The surface that this antibody Fv covered was a patch of helix, strand and loop, with charged side chains among hydrophobic ones. It belonged to a HicA family toxin from Actinomycetes, part of a type II toxin-antitoxin system.

Target: MPVLVMAPLTSATMGEQWPSLRGRRMRAILERLCGDPVRREGSHCTFRSPKTGELFTFAYHDNREIRGHMVRRILVVDVGLKTEEARREAR

Starting binder: VH: QVQLQESGPGLVAPSQSLSITCTVSGFSLTKYVVNWVRQPPGKGLEWLGMIFEDDDTSYNSALKSRLSISKDNSKSQVFLKMNSLHTDDTARYYCARNKGIGMAYWGQGTTVTVSS VL: DIVLTQSPASLSASVGETVTITCRASGNVYSFFAWYQQKQGKSPQLLVYYADSLEDGVPSRFSGSGSGTQYSLKINSLQPDDFGSYYCQHYNYNQVTFGGGTKLEIK

The two are predicted to dock like this:
């Protein structure tokens, strides 16, 4: 039995535990945490990370689903929330 | 080596305007946010405002009507202007650069005294 | 706007003691939180950022903790060099706020 399994992150840290969100909800979360977009070009909004001050870009469509792994990446990596904080925001 | 240095007028009369220059080196103003913070004698730190890499600004809401922050990226300078000075504006004025959410780099500060 | 209530305002302690300074935010600040030390006549120096990350060069006897609205700075085994003022600070997208400060004095 290869435990390549061996390597996997636990399910608790993977997208399996992260809900998908509609684009309008993600936009609302980002606006609350990062403020108004620095700029908007078509469907792309650029926000400033509150953790790092760096810019990141989010493709925005109100009704499009954003998959859980992307929800985690945006909230944890781009915005800079701790994992627990990000899970709470995504619920 | 990241360095910031403030230069200001020292003594200013009430009702006049304050202008302070922050000269930076070791980083580009097109990539980092710079803050202004002041400290009245014997008192705590008070954030005044910041200027973002794209020239957008944010100000302490209580002081916003009197503050203006601007910069010249090519000269590596950030400017603070405060209008309608009062004696309560006497303080040491600092510029500081963020390292993410923390202000890791501070100038030595410059003292401004507002007095008749 | 977030208000930070820092306590105590003044604290006397002996070398070797452990002290804790607390800061309560009027709303959730999402670990976007920092602590500074300021020795008399000097510029502030960053100690802790992101609520619990030590800045480079800061001794491990300093530690930050907290989440949500409650944050603490702990200083284990106080040294003579640790006396001075301490400030908490939070950042959001358009405002920065400092706590009122804690003056840590030698007993």
């Amino acid at each position: 039995m290869p435990v390549l399994v061996m390597a996997p992150l636990t399910s608790a840290t993977m997208g399996e535990q992260w809900p998908s969100l509609r684009g309008r909800r993600m936009r609302a979360i980002l606006e609350r945490l990062c403020g108004d977009p620095v700029r908007r070009e078509g469907s792309h909004c650029t926000f400033r990370s509150p953790k790092t001050g760096e810019l990141f870009t989010f493709a925005y469509h109100d009704n499009r689903e954003i998959r859980g792994h992307m929800v985690r990446r945006i909230l944890v990596v781009d915005v800079g929330l701790k994992t627990e904080e990000a899970r709470r925001e995504a619920r | 080596q990241v360095q910031l240095q403030e230069s200001g007028p020292g003594l200013v009369a009430p009702s006049q305007s304050l202008s302070i220059t922050c000269t930076v080196s070791g980083f580009s103003l097109t990539k980092y946010v710079v803050n202004w913070v002041r400290q009245p004698p014997g008192k705590g730190l008070e954030w005044l405002g910041m200027i973002f890499e794209d020239d957008d600004t944010s100000y302490n809401s209580a002081l916003k009507s009197r503050l203006s922050i601007s910069k010249d990226n090519s000269k590596s300078q950030v400017f603070l202007k405060m209008n309608s000075l009062h004696t309560d504006d006497t303080a040491r004025y600092y510029c500081a650069r963020n390292k993410g959410i923390g202000m890791a780099y501070w100038g030595q500060g410059t003292t401004v005294t507002v007095s008749s | 706007d977030i208000v930070l209530t820092q306590s105590p305002a003044s604290l006397s302690a002996s070398v070797g003691e452990t002290v804790t300074i607390t800061c309560r935010a009027s709303g959730n600040v999402y670990s976007f939180f920092a602590w500074y030390q300021q020795k008399q006549g000097k510029s502030p120096q960053l100690l802790v950022y992101y609520a619990d990350s030590l800045e480079d060069g800061v001794p491990s006897r300093f530690s930050g903790s907290g989440s949500g609205t409650q944050y603490s700075l702990k200083i284990n085994s106080l040294q003579p060099d640790d006396f001075g003022s301490y400030y908490c600070q939070h950042y959001n997208y358009n405002q920065v706020t400092f706590g009122g400060g804690t003056k840590l004095e030698i007993k």

All structures and outcomes here were computer predictions, not laboratory measurements. Binder residues carry H: or L: for the heavy or light chain, and target residues have no prefix. Numbering runs sequentially along each chain instead of following an antibody scheme. Each design was built on, and compared with, the parent, meaning the best binder up to that point.

## Design 1: H:M103I

Carrying H:M103I, the binder was essentially unchanged in predicted binding. The swap replaced a flexible hydrophobic side chain in CDR-H3 with a branched one. Neither made lasting contact with the target, which probably explains the indifference. The parent kept H:Met103.

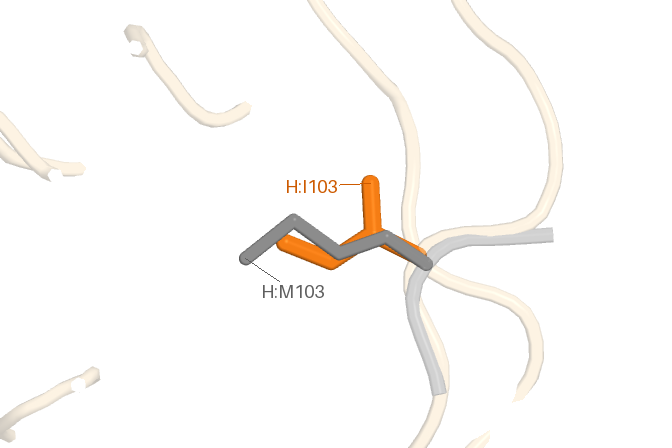
H:M103I, with no target residue near enough to draw; close-ups show the old side chain in gray, the new one in orange and target residues in blue. The close-ups each come from a single predicted structure, whose polar contacts are dashed; a bond that most other predictions lack is treated as absent in the text.

## Design 2: H:S58A and L:N94R

With H:S58A and L:N94R, the binder was predicted to hold the target more firmly. Neither position, in CDR-H2 and CDR-L3 respectively, touched the target consistently before or after, although neighbouring L:Tyr93 gained a contact with Arg48. A shift in CDR-L3 may have helped, but this design alone could not divide the credit. Both swaps were carried forward.

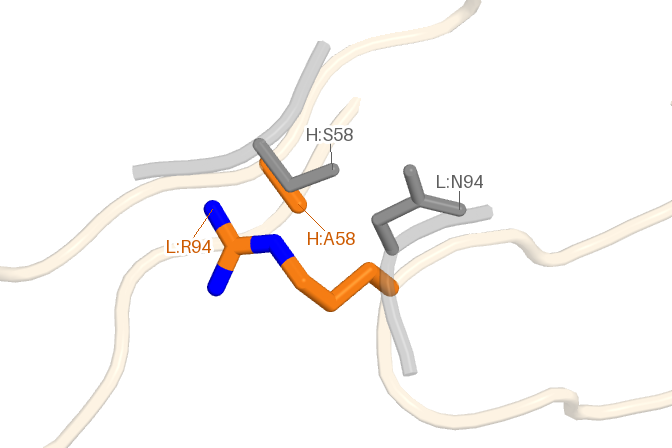
H:S58A and L:N94R, with no target residue close enough to appear.

## Design 3: H:G100E

Following H:G100E, the binder was expected to bind more strongly. H:Gly100 in CDR-H3 had only grazed Lys51 and Thr52, whereas the glutamate rested against Thr52. The added contact may have helped, as may a negative charge near a lysine-bearing loop, though no salt bridge appeared. This design became the parent.

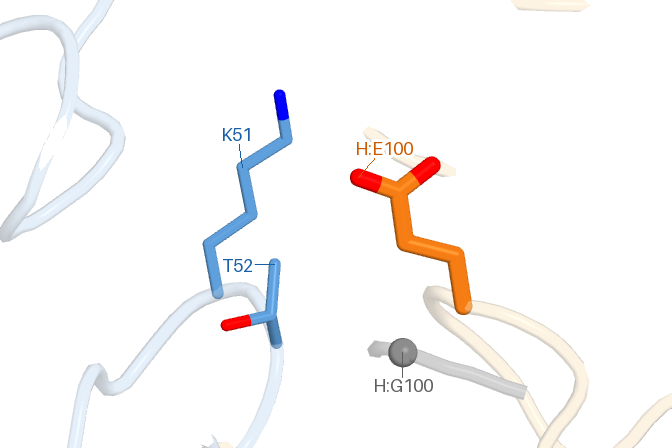
H:G100E beside Lys51 and Thr52.

## Design 4: L:Y30R

Under L:Y30R, modelled binding was far worse. L:Tyr30 in CDR-L1 had hydrogen-bonded to Arg32 and Glu89 while lying against Leu33, Leu81, Glu85 and Glu89. Arginine still reached the leucines and formed a salt bridge with Glu89, but it lost Glu85 and brought positive charge close to Arg32. Tyrosine probably suited this mixed site because its ring covers hydrophobic surface and its neutral hydroxyl can partner either charge. The swap was dropped.

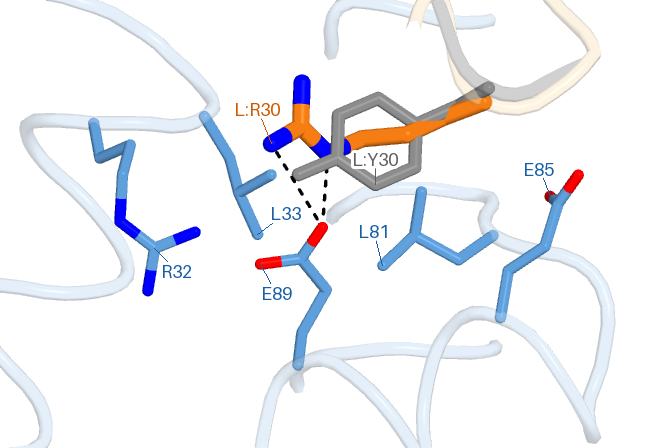
L:Y30R among Arg32, Leu33, Leu81, Glu85 and Glu89.

## Design 5: L:F32I

With L:F32I, the binder appeared in the prediction to bind far less tightly. L:Phe32 in CDR-L1 had nestled against Pro50, Lys51, Gly80 and Leu81, bridging two target loops. The variant could not be placed reliably, so its contacts were unknown. Isoleucine is also hydrophobic, which suggested that the ring's size and flat shape mattered. The phenylalanine stayed.

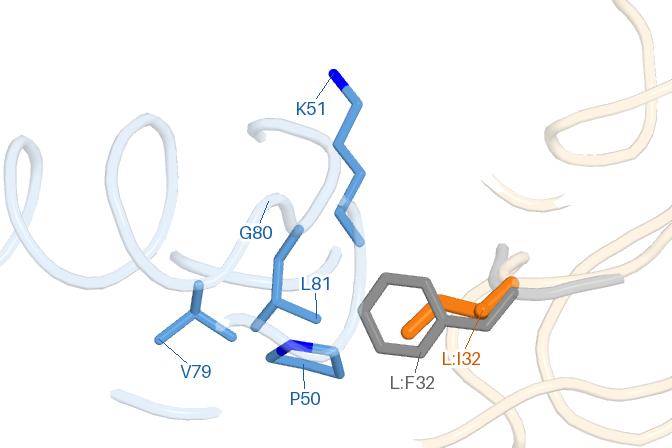
L:F32I laid onto the parent's pose, with Pro50, Lys51, Val79, Gly80 and Leu81.

## Design 6: L:F32G

The swap L:F32G sharply worsened predicted affinity. Again, no dependable arrangement of the complex emerged. Glycine removed the side chain altogether, presumably leaving the space between the Pro50 and Leu81 loops unfilled. Like isoleucine, it pointed to a need for the ring, and it was discarded.

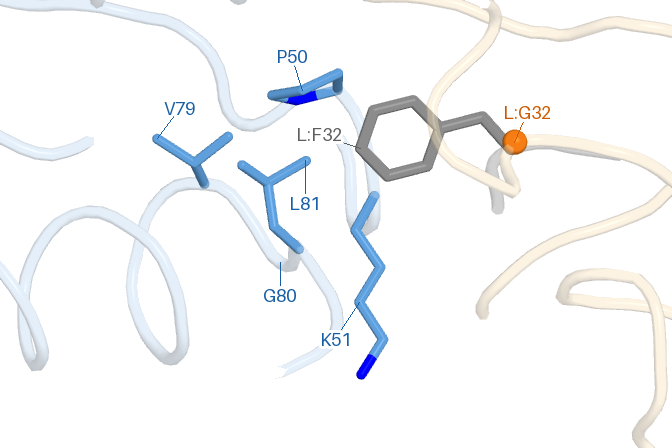
L:F32G overlaid on the parent's pose, near Pro50, Lys51, Val79, Gly80 and Leu81.

## Design 7: L:R94N

Carrying L:R94N, the binder was impaired in computed binding. In the current parent, L:Arg94 had come to hydrogen-bond to the Cys34 backbone and lie against Gly35. The shorter asparagine held neither contact. L:Tyr93 picked up Cys34 and Gly35, while L:Phe32 lost Lys51 and Gly80. Because this reversal left H:Ala58 in place, it showed that the arginine contributed in its own right, and L:Arg94 was retained.

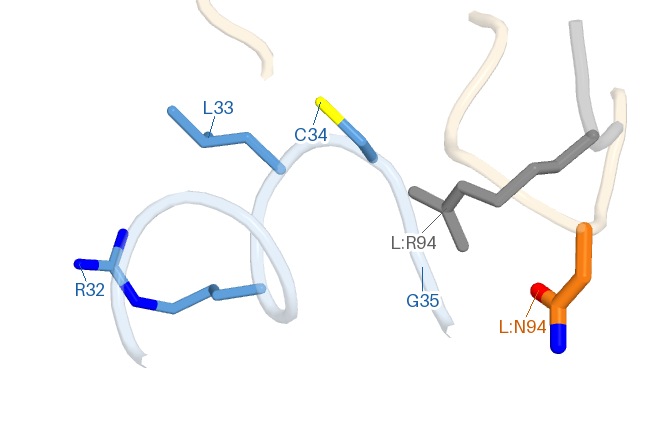
L:R94N near Arg32, Leu33, Cys34 and Gly35.

## Design 8: L:Y30G and L:S31I

With L:Y30G and L:S31I, the binder was predicted to hold the target much less firmly. Glycine removed the tyrosine's ring and hydroxyl. Next door, L:Ser31 had touched Lys82 and hydrogen-bonded to Glu85 through both side chain and backbone, and isoleucine offered no hydroxyl to match. The variant's position on the target was too uncertain to interpret, and either swap could have been responsible. Neither was kept.

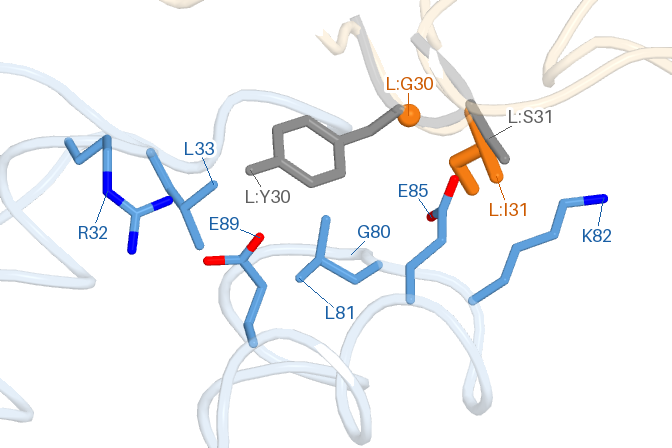
L:Y30G and L:S31I set onto the parent's pose, with Arg32, Leu33, Gly80, Leu81, Lys82, Glu85 and Glu89.

## Design 9: L:Y30P

Following L:Y30P, the binder was expected to bind more weakly. Of the tyrosine's partners, proline kept only Leu81. Elsewhere, L:Phe32 lost Lys51, L:Tyr93 traded Arg48 for Gly35, and L:Arg94 came near the like-charged Arg48. The setback was milder than with arginine at this position, perhaps because proline placed no charge beside Arg32. The parent stood.

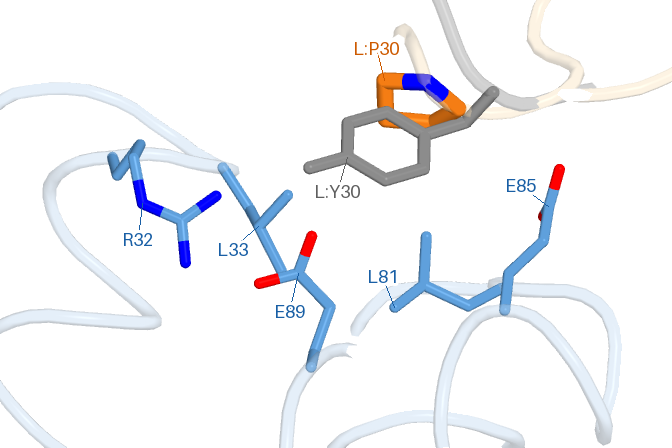
L:Y30P with Arg32, Leu33, Leu81, Glu85 and Glu89.

## Design 10: L:Y91R

Under L:Y91R, predicted binding was largely unaffected. L:Tyr91 in CDR-L3 only brushed Pro50 in the parent, and arginine did the same. L:Tyr93 gained Cys34 and Gly35 without evident benefit. So marginal a contact apparently left room for quite different chemistry, but the swap was not adopted.

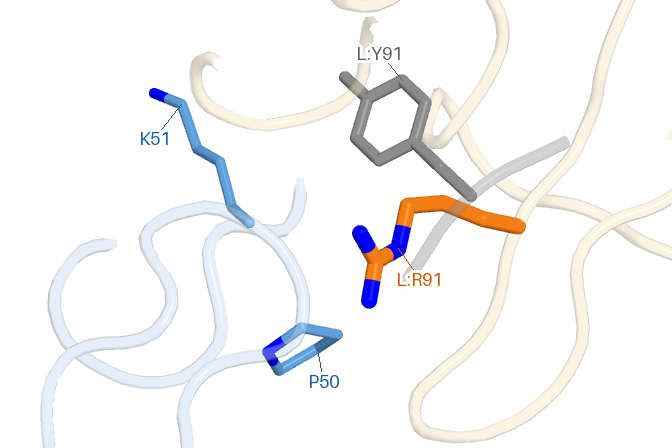
L:Y91R next to Pro50 and Lys51.

## Design 11: L:Y50F

With L:Y50F, the modelled binder appeared to bind far less tightly. L:Tyr50 in CDR-L2 had leaned on Lys51 and Lys82 and hydrogen-bonded to the Gly80 backbone. Phenylalanine lacks only the hydroxyl, yet the variant had no trustworthy placement. That hydrogen bond was therefore probably an important anchor, and the tyrosine remained.

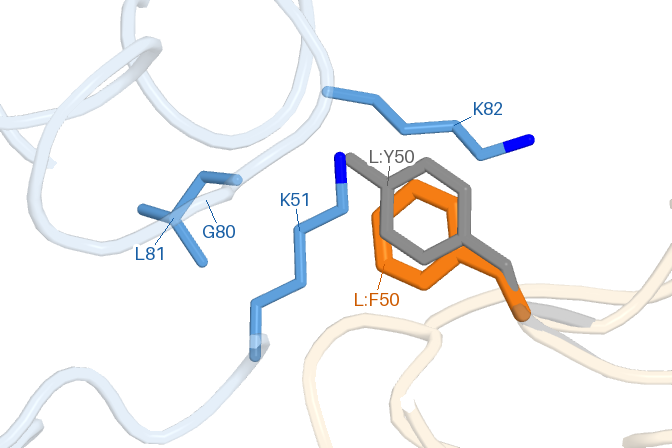
L:Y50F superimposed on the parent's pose, with Lys51, Gly80, Leu81 and Lys82.

## Design 12: L:S31T and L:Y91R

Together, L:S31T and L:Y91R greatly worsened predicted affinity. Threonine preserved the serine's bonds to Glu85 and its contact with Lys82, and also pressed against Glu85. L:Arg91 again just skimmed Pro50, while L:Tyr93 left Arg48 for Cys34 and Gly35. Since L:Y91R alone had been neutral, suspicion fell on the threonine or the combination. Its extra methyl group may have crowded the site, but the contacts did not explain so large a loss. Both swaps were dropped.

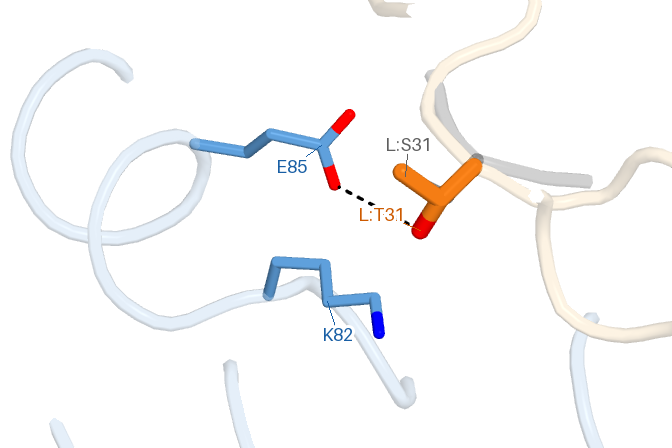
L:S31T beside Lys82 and Glu85.

## Design 13: L:S31Y

Carrying L:S31Y, the binder was severely impaired in predicted binding, and its placement became unreliable. Tyrosine has a hydroxyl, but holds it much farther from the backbone than serine does. Every larger residue tried here had belonged to a much poorer design, suggesting little spare room beside Lys82 and Glu85. The serine was kept.

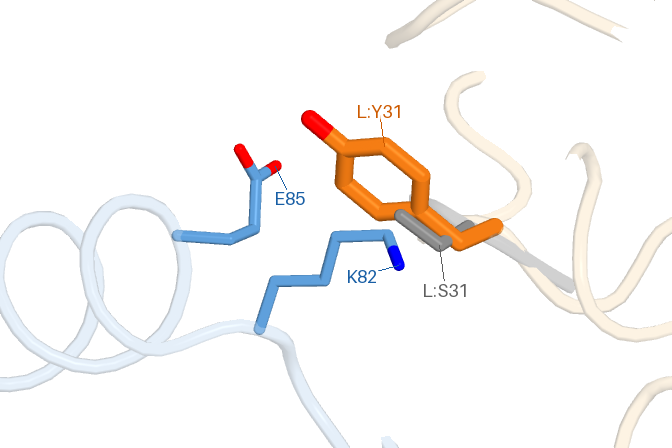
L:S31Y placed on the parent's pose, near Lys82 and Glu85.

## Design 14: H:I101G

With H:I101G, the binder was predicted to hold the target more firmly. H:Ile101 in CDR-H3 had rested on Lys51, which glycine scarcely reached. However, the light chain gained hydrogen bonds to the target's backbone, from L:Tyr93 to Thr52 and from L:Arg94 to Leu33. Removing bulk may have let CDR-L3 settle closer. This design became the parent.

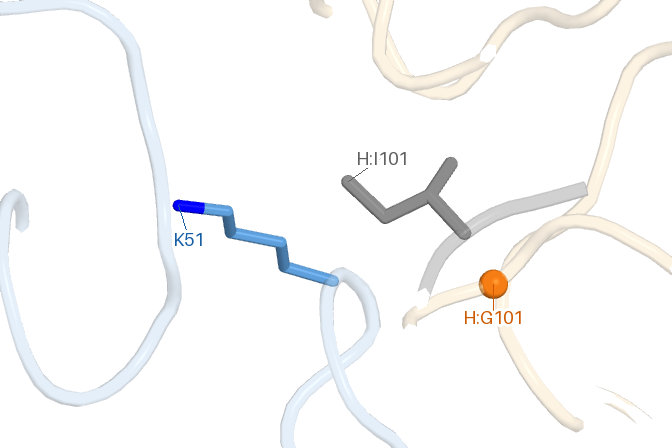
H:I101G beside Lys51.

## Design 15: H:T57K and L:Q95R

Following H:T57K and L:Q95R, the binder was computed to bind more weakly. Neither position, in CDR-H2 and CDR-L3 respectively, held a stable target contact before or after. Yet L:Tyr93 lost its hydrogen bond to Thr52, and L:Arg94 lost those to Leu33 and Cys34. Added positive charge may have unsettled CDR-L3, though the two swaps could not be separated. Neither was carried forward.

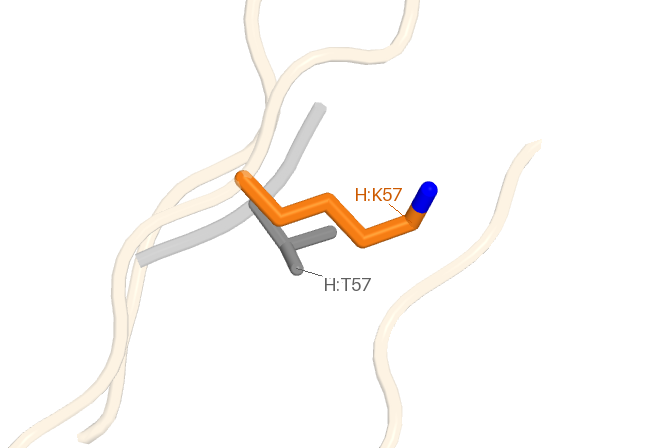
H:T57K and L:Q95R, with no target residue within drawing range.

## What the target wanted

The best binder was design 14, carrying H:S58A, H:G100E, H:I101G and L:N94R. It had a confidently modelled interface and far better predicted binding than the start.

Final binder: VH: QVQLQESGPGLVAPSQSLSITCTVSGFSLTKYVVNWVRQPPGKGLEWLGMIFEDDDTAYNSALKSRLSISKDNSKSQVFLKMNSLHTDDTARYYCARNKEGGMAYWGQGTTVTVSS VL: DIVLTQSPASLSASVGETVTITCRASGNVYSFFAWYQQKQGKSPQLLVYYADSLEDGVPSRFSGSGSGTQYSLKINSLQPDDFGSYYCQHYNYRQVTFGGGTKLEIK

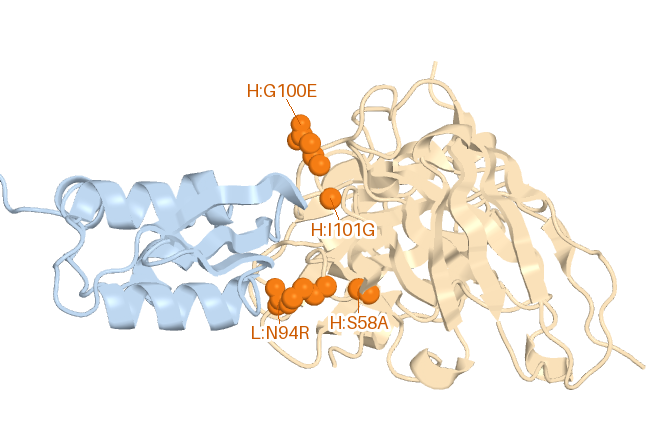
The whole final complex, with the target in pale blue, the binder in pale orange and side chains that differ from the start as orange spheres.

The predictions favored keeping the light chain's core contacts: L:Tyr30 as a neutral, hydrogen-bonding ring between Arg32 and Glu89, L:Ser31 as a small partner for Glu85, L:Phe32 as an aromatic bridge between loops, and L:Tyr50 with its hydroxyl on the Gly80 backbone. Salt bridges from L:Asp52 to Lys82, and from H:Glu53 and H:Asp54 to Arg48, were present at both start and finish, as was H:Phe52 against Arg48, but none of these residues was varied.

Around that core, the predictions favored the long hydrogen-bond donor L:Arg94 for the Leu33 and Cys34 backbone, with L:Tyr93 along the Thr52 loop. They also favored the side-chain-free H:Gly101 and the acidic H:Glu100, although the glutamate had no firm contact in the final complex. They disfavored positive charge beside Arg32, extra bulk in place of L:Ser31, loss of the L:Phe32 ring or the L:Tyr50 hydroxyl, and the paired basic swaps H:T57K and L:Q95R.